Substitutions in a minibinder designed against a YecR-like lipoprotein

The target is a YecR-like lipoprotein from Enterobacteriaceae.

Target sequence: MRKSLLALVASTLLLSGCAVQKQLVPTGGSKADGTVKMSYSFGMFESPKVNVQQGAQAAAQRCAAWGYSGAEPFGGYTSVCSQPSSSGCMETMVTMEYQCTGDLKK

Starting binder sequence: QHYYYSDAAEREAAELILRRVKVGATGDVERNIRLAELRFRSPGFRERRPELAALLTREAIAEIVREGVALERRNPMTKEEFIRLFRRVLKKYQ

Modelled complex:
Amino acid sequence: MRKSLLALVASTLLLSGCAVQKQLVPTGGSKADGTVKMSYSFGMFESPKVNVQQGAQAAAQRCAAWGYSGAEPFGGYTSVCSQPSSSGCMETMVTMEYQCTGDLKK
Amino acid sequence: QHYYYSDAAEREAAELILRRVKVGATGDVERNIRLAELRFRSPGFRERRPELAALLTREAIAEIVREGVALERRNPMTKEEFIRLFRRVLKKYQ
């Protein structure tokens, strides 16, 4: 019975996907261009769930701190392998760009 | 007076508008014109690319985006096809 229990536990662990909550963090941008880059990363065994509302709010807060009115997604995303290996990519970084909206206040 | 801008400056501006054209082909064209204008009006773009910023008025951007979206909806454009469109329209404003 112990061998059957170990097989069930091992099978369950192998079938477990990890949905991992990911926070978008600022990784770039320009006050002068009115741009904010927001990024998250995930490992090869992670299924990332991204809080897009948190990311949009963070981009808008950064734009507002510069004197803009808000932020909108500029569209598209980039992904790069941040930790390559002989077996493939161990960690992927995804970056999304936001455009600050409104005129820059003096 | 003659103004010059580099091929790199042209490609930078064209690629920014092309991103708006590809989004605008399935969405709000006016929003995409506004976002491109915001980028070209920014202090950073104006300092780096003053000749292009002067030429890329809302009117010029609107013409490029509207024509680009109409063409993109019919058949996706390559980057080089779009650069030819960009040059053709912008010549009208020089």

All structures and outcomes here come from computed predictions, not from measurements of binding.

The first candidate carries the binder substitutions R20→H, L35→Q and S42→N, and it underperforms the starting design in silico by a wide margin. No reliable complex is predicted. In the starting design, R20 in helix 1 lies against target F74 and hydrogen-bonds to its backbone, L35 in helix 2 packs against target E72, F74 and Q99, and loop residue S42 rests on target D33. A shorter histidine and a polar glutamine may cover F74 poorly, although no single substitution can be blamed.

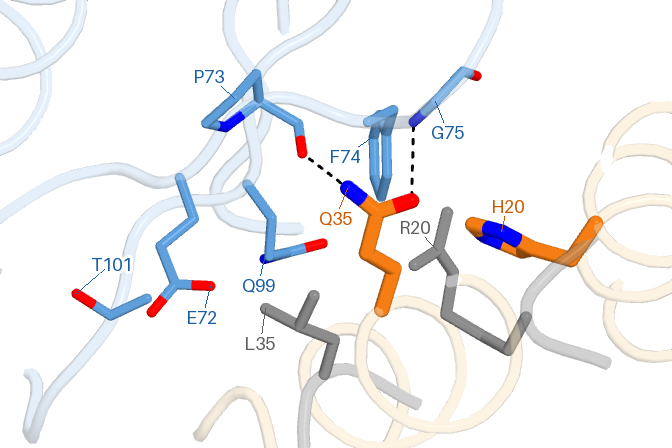
L35→Q and R20→H near target E72, F74 and Q99, with old side chains gray, new ones orange and target residues blue. These views use one predicted model apiece and draw its polar contacts as dashes; only those that persist from model to model count as bonds in the text.

R39→K, in helix 2, underperforms in silico. The arginine packs against target T35 and F74, forms a salt bridge with E97 and hydrogen-bonds to Q99. Lysine keeps the packing and the salt bridge and even adds a bridge to target D33, but it loses the bond to Q99. Positive charge alone therefore seems insufficient, perhaps because arginine's broad guanidinium group can engage E97 and Q99 together.

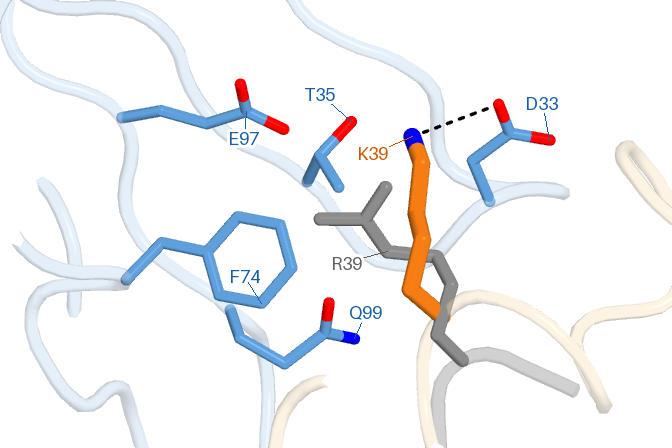
R39→K beside target D33, T35, F74, E97 and Q99.

A candidate combining R31→L, R39→I and G44→Y heavily underperforms in silico and has no credible bound pose. In the current lead, still the starting design, R31 in helix 2 pairs with target E72 and bonds to the P73 backbone, while G44 in helix 3 forms a backbone hydrogen bond with target A32. Leucine and isoleucine cannot replace the arginines' salt bridges, and tyrosine may crowd the close approach to A32.

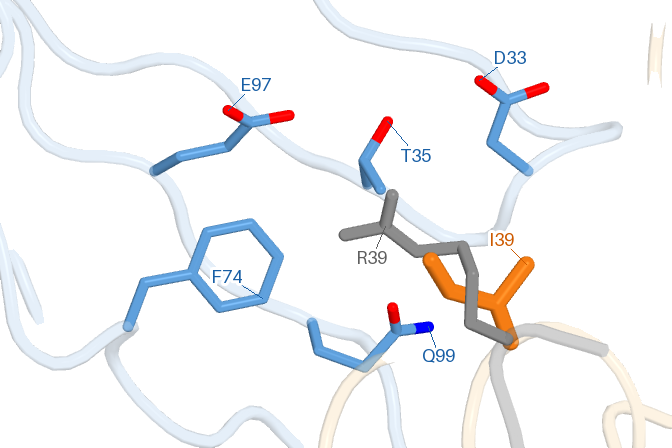
R39→I beside target T35, F74, E97 and Q99.

With L38→G in helix 2, the candidate roughly matches the current lead in silico and is not retained. Leucine packs against target Q99 and T101, whereas glycine only grazes Q99. Nearby, binder L35 gains a backbone hydrogen bond to Q99, R39 trades its bond to Q99 for packing, and F45 loses its backbone bond to target D33. The leucine's packing appears to be dispensable or easily compensated.

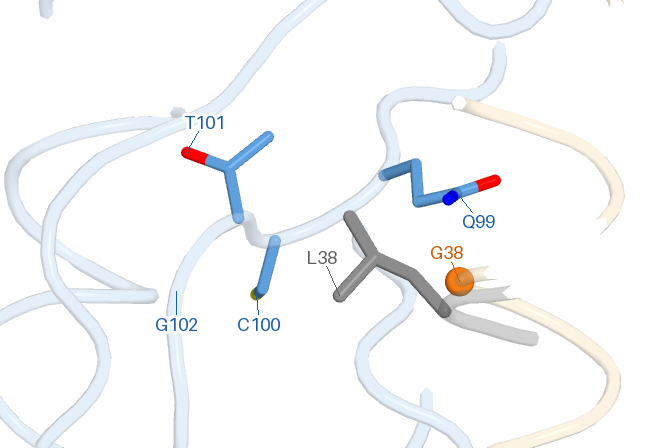
L38→G opposite target Q99, C100 and T101.

Together, R19→K, L35→K and S42→N underperform sharply in silico, leaving the binder's placement uncertain. R19 in helix 1 normally packs against target F74 and forms a salt bridge with E97. Lysine preserves that charge but offers a smaller head group, while at position 35 it brings a charge against the F74 ring. Either could contribute, as could the change beside target D33.

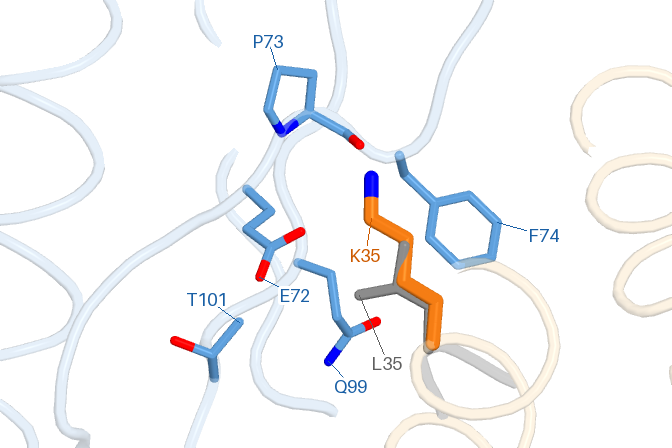
L35→K overlaid on the current lead's pose, near target E72, F74 and Q99.

The candidate with L16→W, R20→N and G44→N also falls far behind, underperforming in silico without a dependable pose. Binder L16 and R20 both contact target F74 from helix 1. Tryptophan may be too large for this spot and asparagine too short to reach the F74 backbone, and position 44 again acquires a side chain next to target A32.

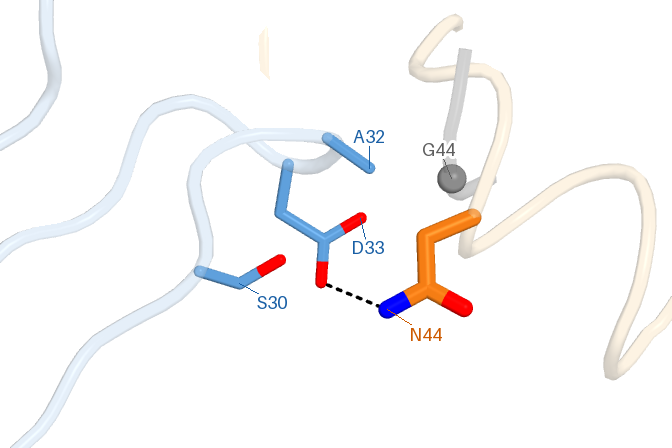
G44→N near target S30, A32 and D33.

R31→K, F45→V and R48→F yield a candidate that strongly underperforms in silico and cannot be placed with confidence. In the current lead, helix 3 engages target D33 through the backbone of F45 and a salt bridge from R48. Phenylalanine cannot make that bridge, and lysine at 31 may not span target E72 and P73 as arginine does. Their separate effects are unknown.

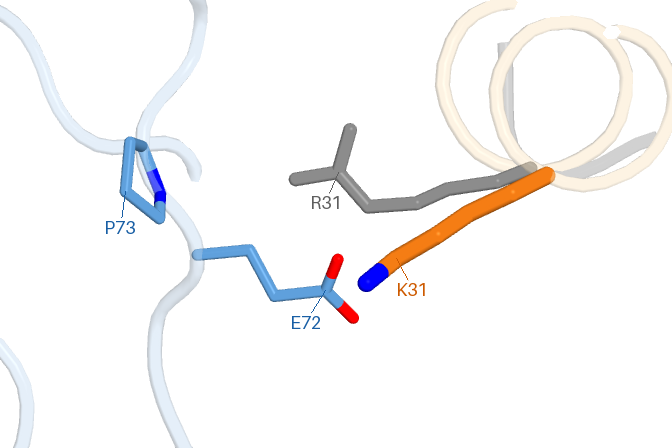
R31→K overlaid on the current lead's pose, beside target E72 and P73.

Y3→P, N75→G and K92→R together outperform the current lead in silico, and all three are carried forward. Binder positions 3 and 75 lie in loops and position 92 in helix 6, and none contacts the target consistently before or after. The only interface change is the loss of the bond from binder F45 to target D33, so the contacts do not explain the gain. Proline and glycine might suit the local loop shapes.

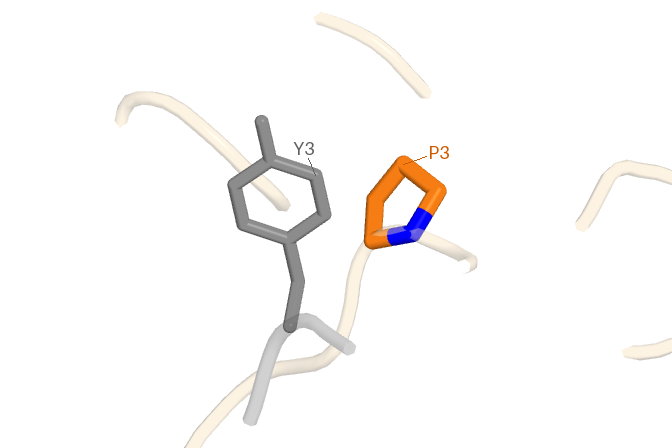
Y3→P, with no target residue close enough to be drawn.

Against this new lead, N32→L, L35→I, R39→I and R41→H, all in helix 2, underperform severely in silico and give no trustworthy complex. Binder N32 has no stable target contact, but R41 pairs with target D103, and L35 and R39 both touch F74 and Q99. Isoleucine removes the polar interactions of R39, and its branching near the backbone may alter packing at both 35 and 39.

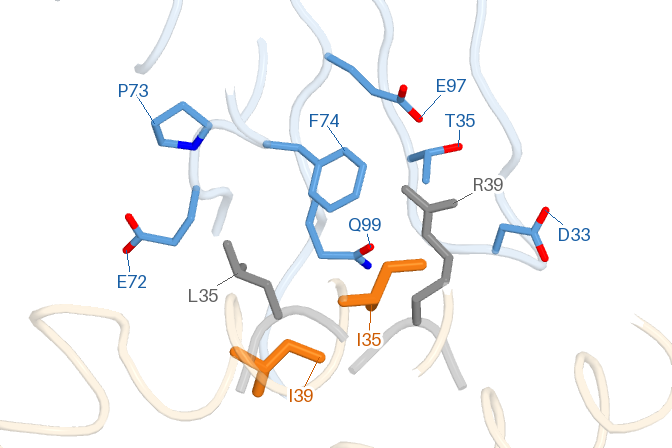
L35→I and R39→I facing target T35, F74, E97 and Q99.

A candidate with F40→L, R41→H and K91→R performs on a par with the current lead in silico, and the lead stays unchanged. Binder positions 40, in helix 2, and 91, in helix 6, make no lasting target contact in either form. Histidine at 41 gives up the salt bridge to target D103, which suggests that this pairing matters little and that the previous candidate's drop arises elsewhere.

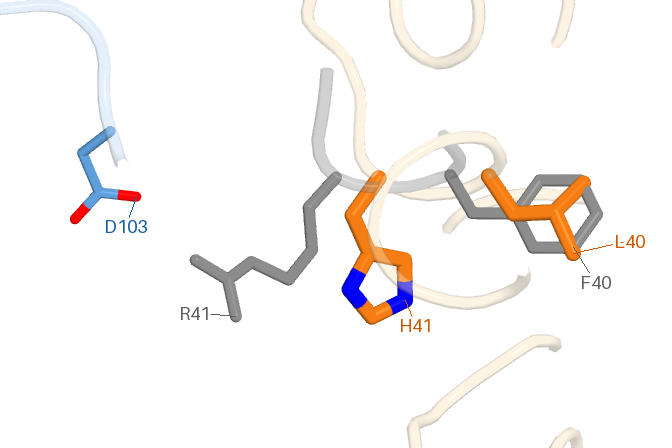
R41→H and F40→L, shown with target D103.

The combination of R34→Y, F45→K and R48→Y underperforms by a large margin in silico, with no convincing pose. In the current lead, R34 in helix 2 pairs with target E72, R48 pairs with target D33, and F45 only brushes D33. Neutral tyrosines remove the charge opposite both acids, and the lysine at 45 apparently does not compensate.

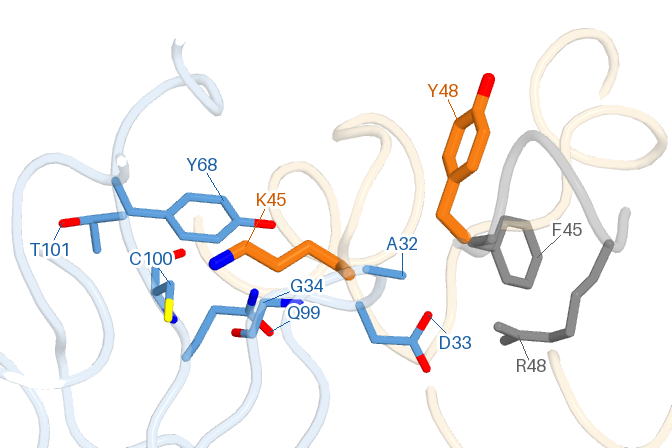
F45→K and R48→Y overlaid on the current lead's pose, near target A32, D33 and Y68.

When R19→N, V23→L and L35→A are combined, the candidate greatly underperforms in silico and its binding mode is unresolved. Binder R19 in the current lead contacts target F74, the G75 backbone and E97, and V23 in the same helix packs against target G75. Asparagine lacks arginine's reach and charge, leucine may crowd the glycine, and alanine leaves less surface to cover F74.

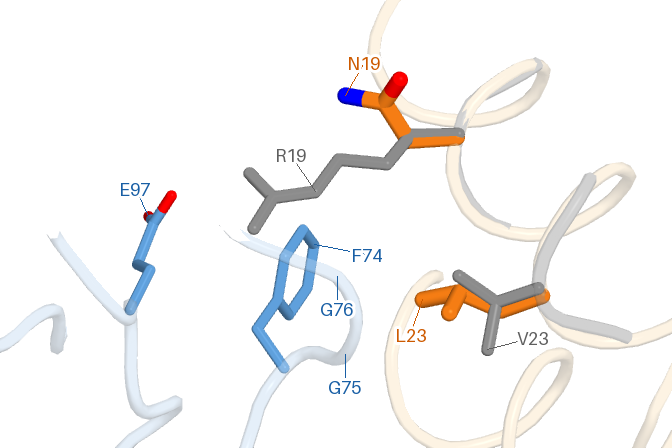
V23→L and R19→N overlaid on the current lead's pose, near target F74, G75 and E97.

L16→H, R31→Y and R39→Y likewise underperform badly in silico, and no reliable pose emerges. Histidine puts a polar ring where leucine meets target F74, and the tyrosines cannot form the salt bridges to target E72 and E97. Aromatic bulk seems a poor replacement for these contacts, at least in combination.

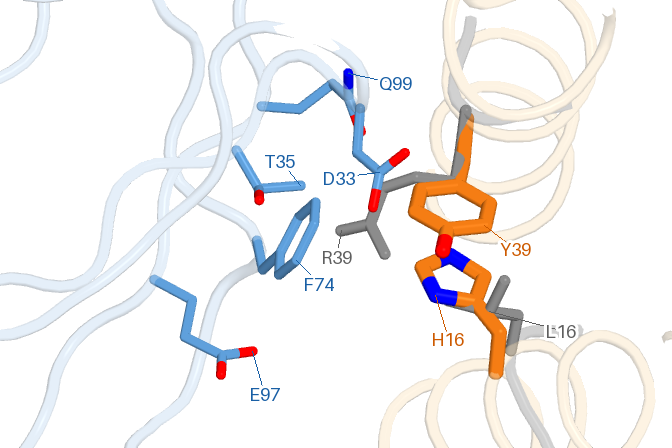
R39→Y and L16→H near target T35, F74, E97 and Q99.

D7→S, in helix 1, leaves performance essentially unchanged in silico and is not adopted. Neither side chain contacts the target consistently. The backbone bond from binder F45 to target D33 returns without evident benefit.

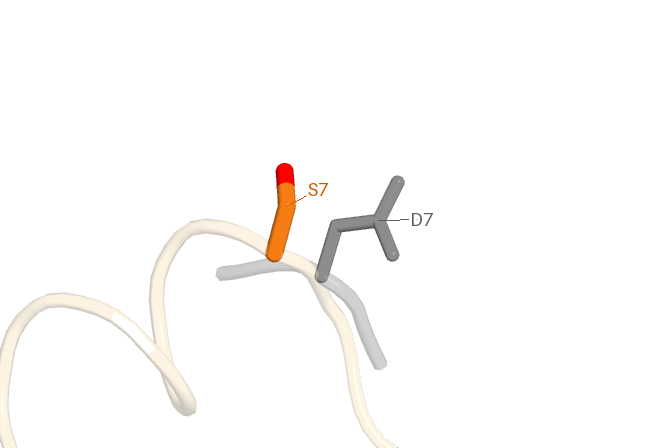
D7→S, with no target residue near enough to appear.

The charge reversal E81→R, in helix 6, is also level with the current lead in silico and is left out. Neither residue has a stable target contact, so added positive charge seems to offer little this far from the target's acids.

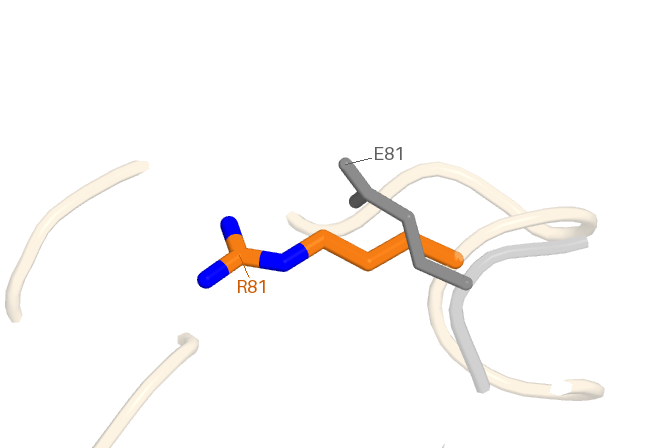
E81→R, with no target residue within drawing range.

A candidate bearing R19→I, R20→E, V23→L and P43→S underperforms drastically in silico and lacks a credible pose. Binder P43 in helix 3 only skims target A32, Y68 and L104, whereas the other positions face target F74 and G75. Isoleucine removes a partner of target E97, and glutamate cannot donate a hydrogen bond to the F74 backbone as arginine can. These losses plausibly contribute, though neither is isolated.

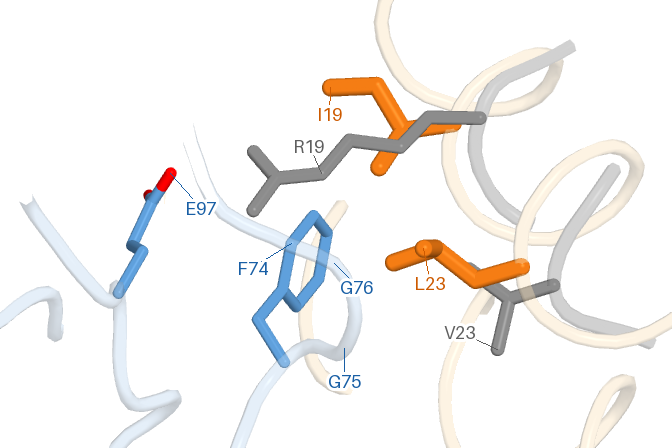
R19→I and V23→L overlaid on the current lead's pose, near target F74, G75 and E97.

E37→N, in helix 2, underperforms the current lead in silico. Position 37 has no steady target contact with either residue, yet binder L16 loses its packing on target F74 and binder L38 loses its packing on T101. Asparagine is less favorable in helices than glutamate, so the effect may be an indirect disturbance of the binding face.

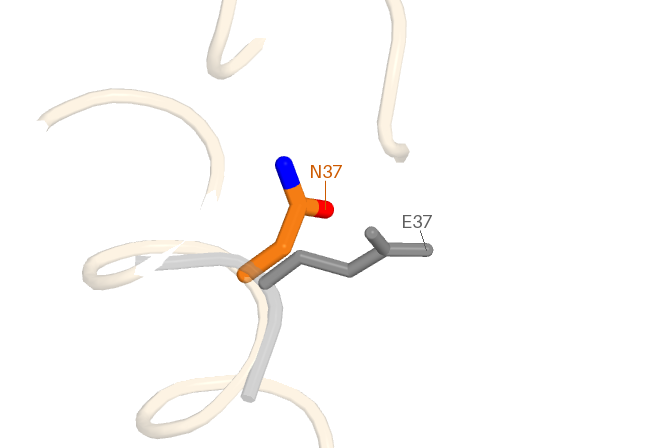
E37→N, with no target residue close enough to be shown.

With N32→S, also in helix 2, the candidate outperforms the current lead in silico and replaces it. Neither residue touches the target consistently. Binder F45 regains its backbone bond to target D33, while R31 loses its bond to the P73 backbone. The F45 bond brings no gain with D7→S, so the contacts leave this result unexplained.

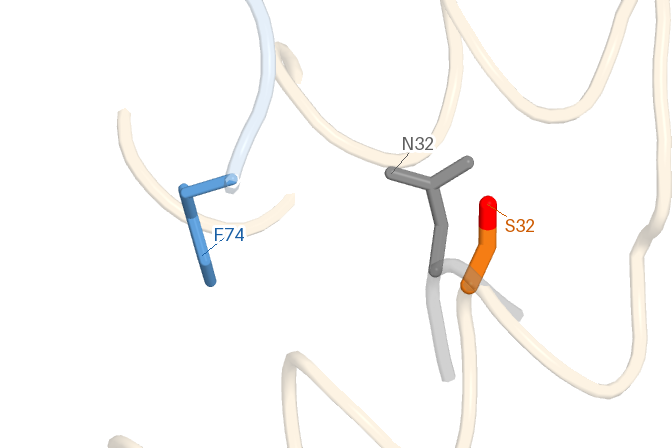
N32→S, shown with target F74.

L38→Q, F40→L, R41→H and M77→L jointly outperform the current lead in silico, and all four are kept. Glutamine at 38 retains packing on target Q99 and T101, extends it to C100 and hydrogen-bonds to the G102 backbone. Binder position 40 and loop position 77 remain without stable target contacts, and the bonds from R41 to target D103 and from F45 to target D33 disappear. Because F40→L and R41→H appear in an earlier neutral candidate, Q38 is a plausible source of the gain, with its amide making a bond that neither leucine nor glycine offers. It is never tested alone, however, and M77→L may contribute.

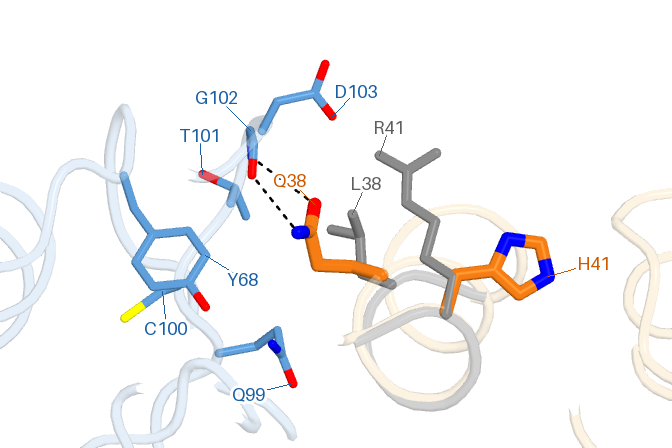
L38→Q and R41→H near target Q99, C100, T101, G102 and D103.

This candidate is the best overall. It carries Y3→P, N32→S, L38→Q, F40→L, R41→H, N75→G, M77→L and K92→R, far outperforms the starting design in silico, and has a confidently predicted interface.

Final binder sequence: QHPYYSDAAEREAAELILRRVKVGATGDVERSIRLAEQRLHSPGFRERRPELAALLTREAIAEIVREGVALERRGPLTKEEFIRLFRRVLKRYQ

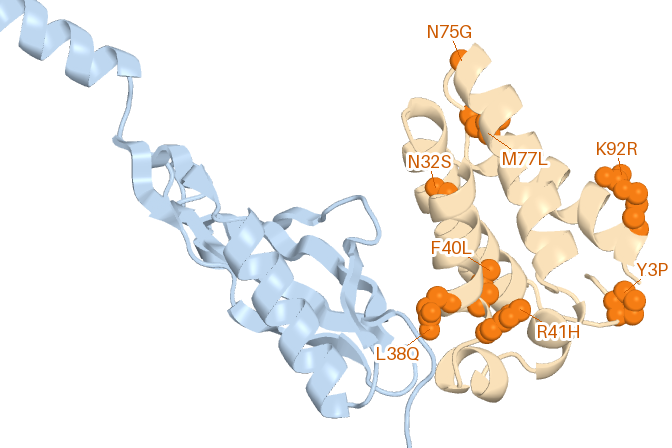
The final complex, with the target pale blue, the binder pale orange and side chains that differ from the start as orange spheres.

The predictions favor a binder that surrounds target F74 with nonpolar surface, supplied by L16, L35 and the long stems of R19, R20 and R39. They also favor arginines opposite the nearby acids: binder R31 and R34 at target E72, R19 and R39 at E97, and R48 at D33. The evidence is most direct at position 39, where even lysine underperforms, and the other preferences are inferred from combined substitutions. Exposed target backbone appears to reward hydrogen-bond partners, with binder R20 at P73 and F74, R19 at G75, and Q38 at G102. Small residues, binder S42 and G44, seem to suit the target's A32–D33 loop.

The predictions argue against stripping these arginines, placing polar or oversized replacements against target F74, enlarging binder G44, or putting asparagine at binder position 37. The leucine at binder position 38 and the salt bridge to target D103 appear expendable. The best candidates preserve the central contacts and vary the residues at the interface edge or away from it.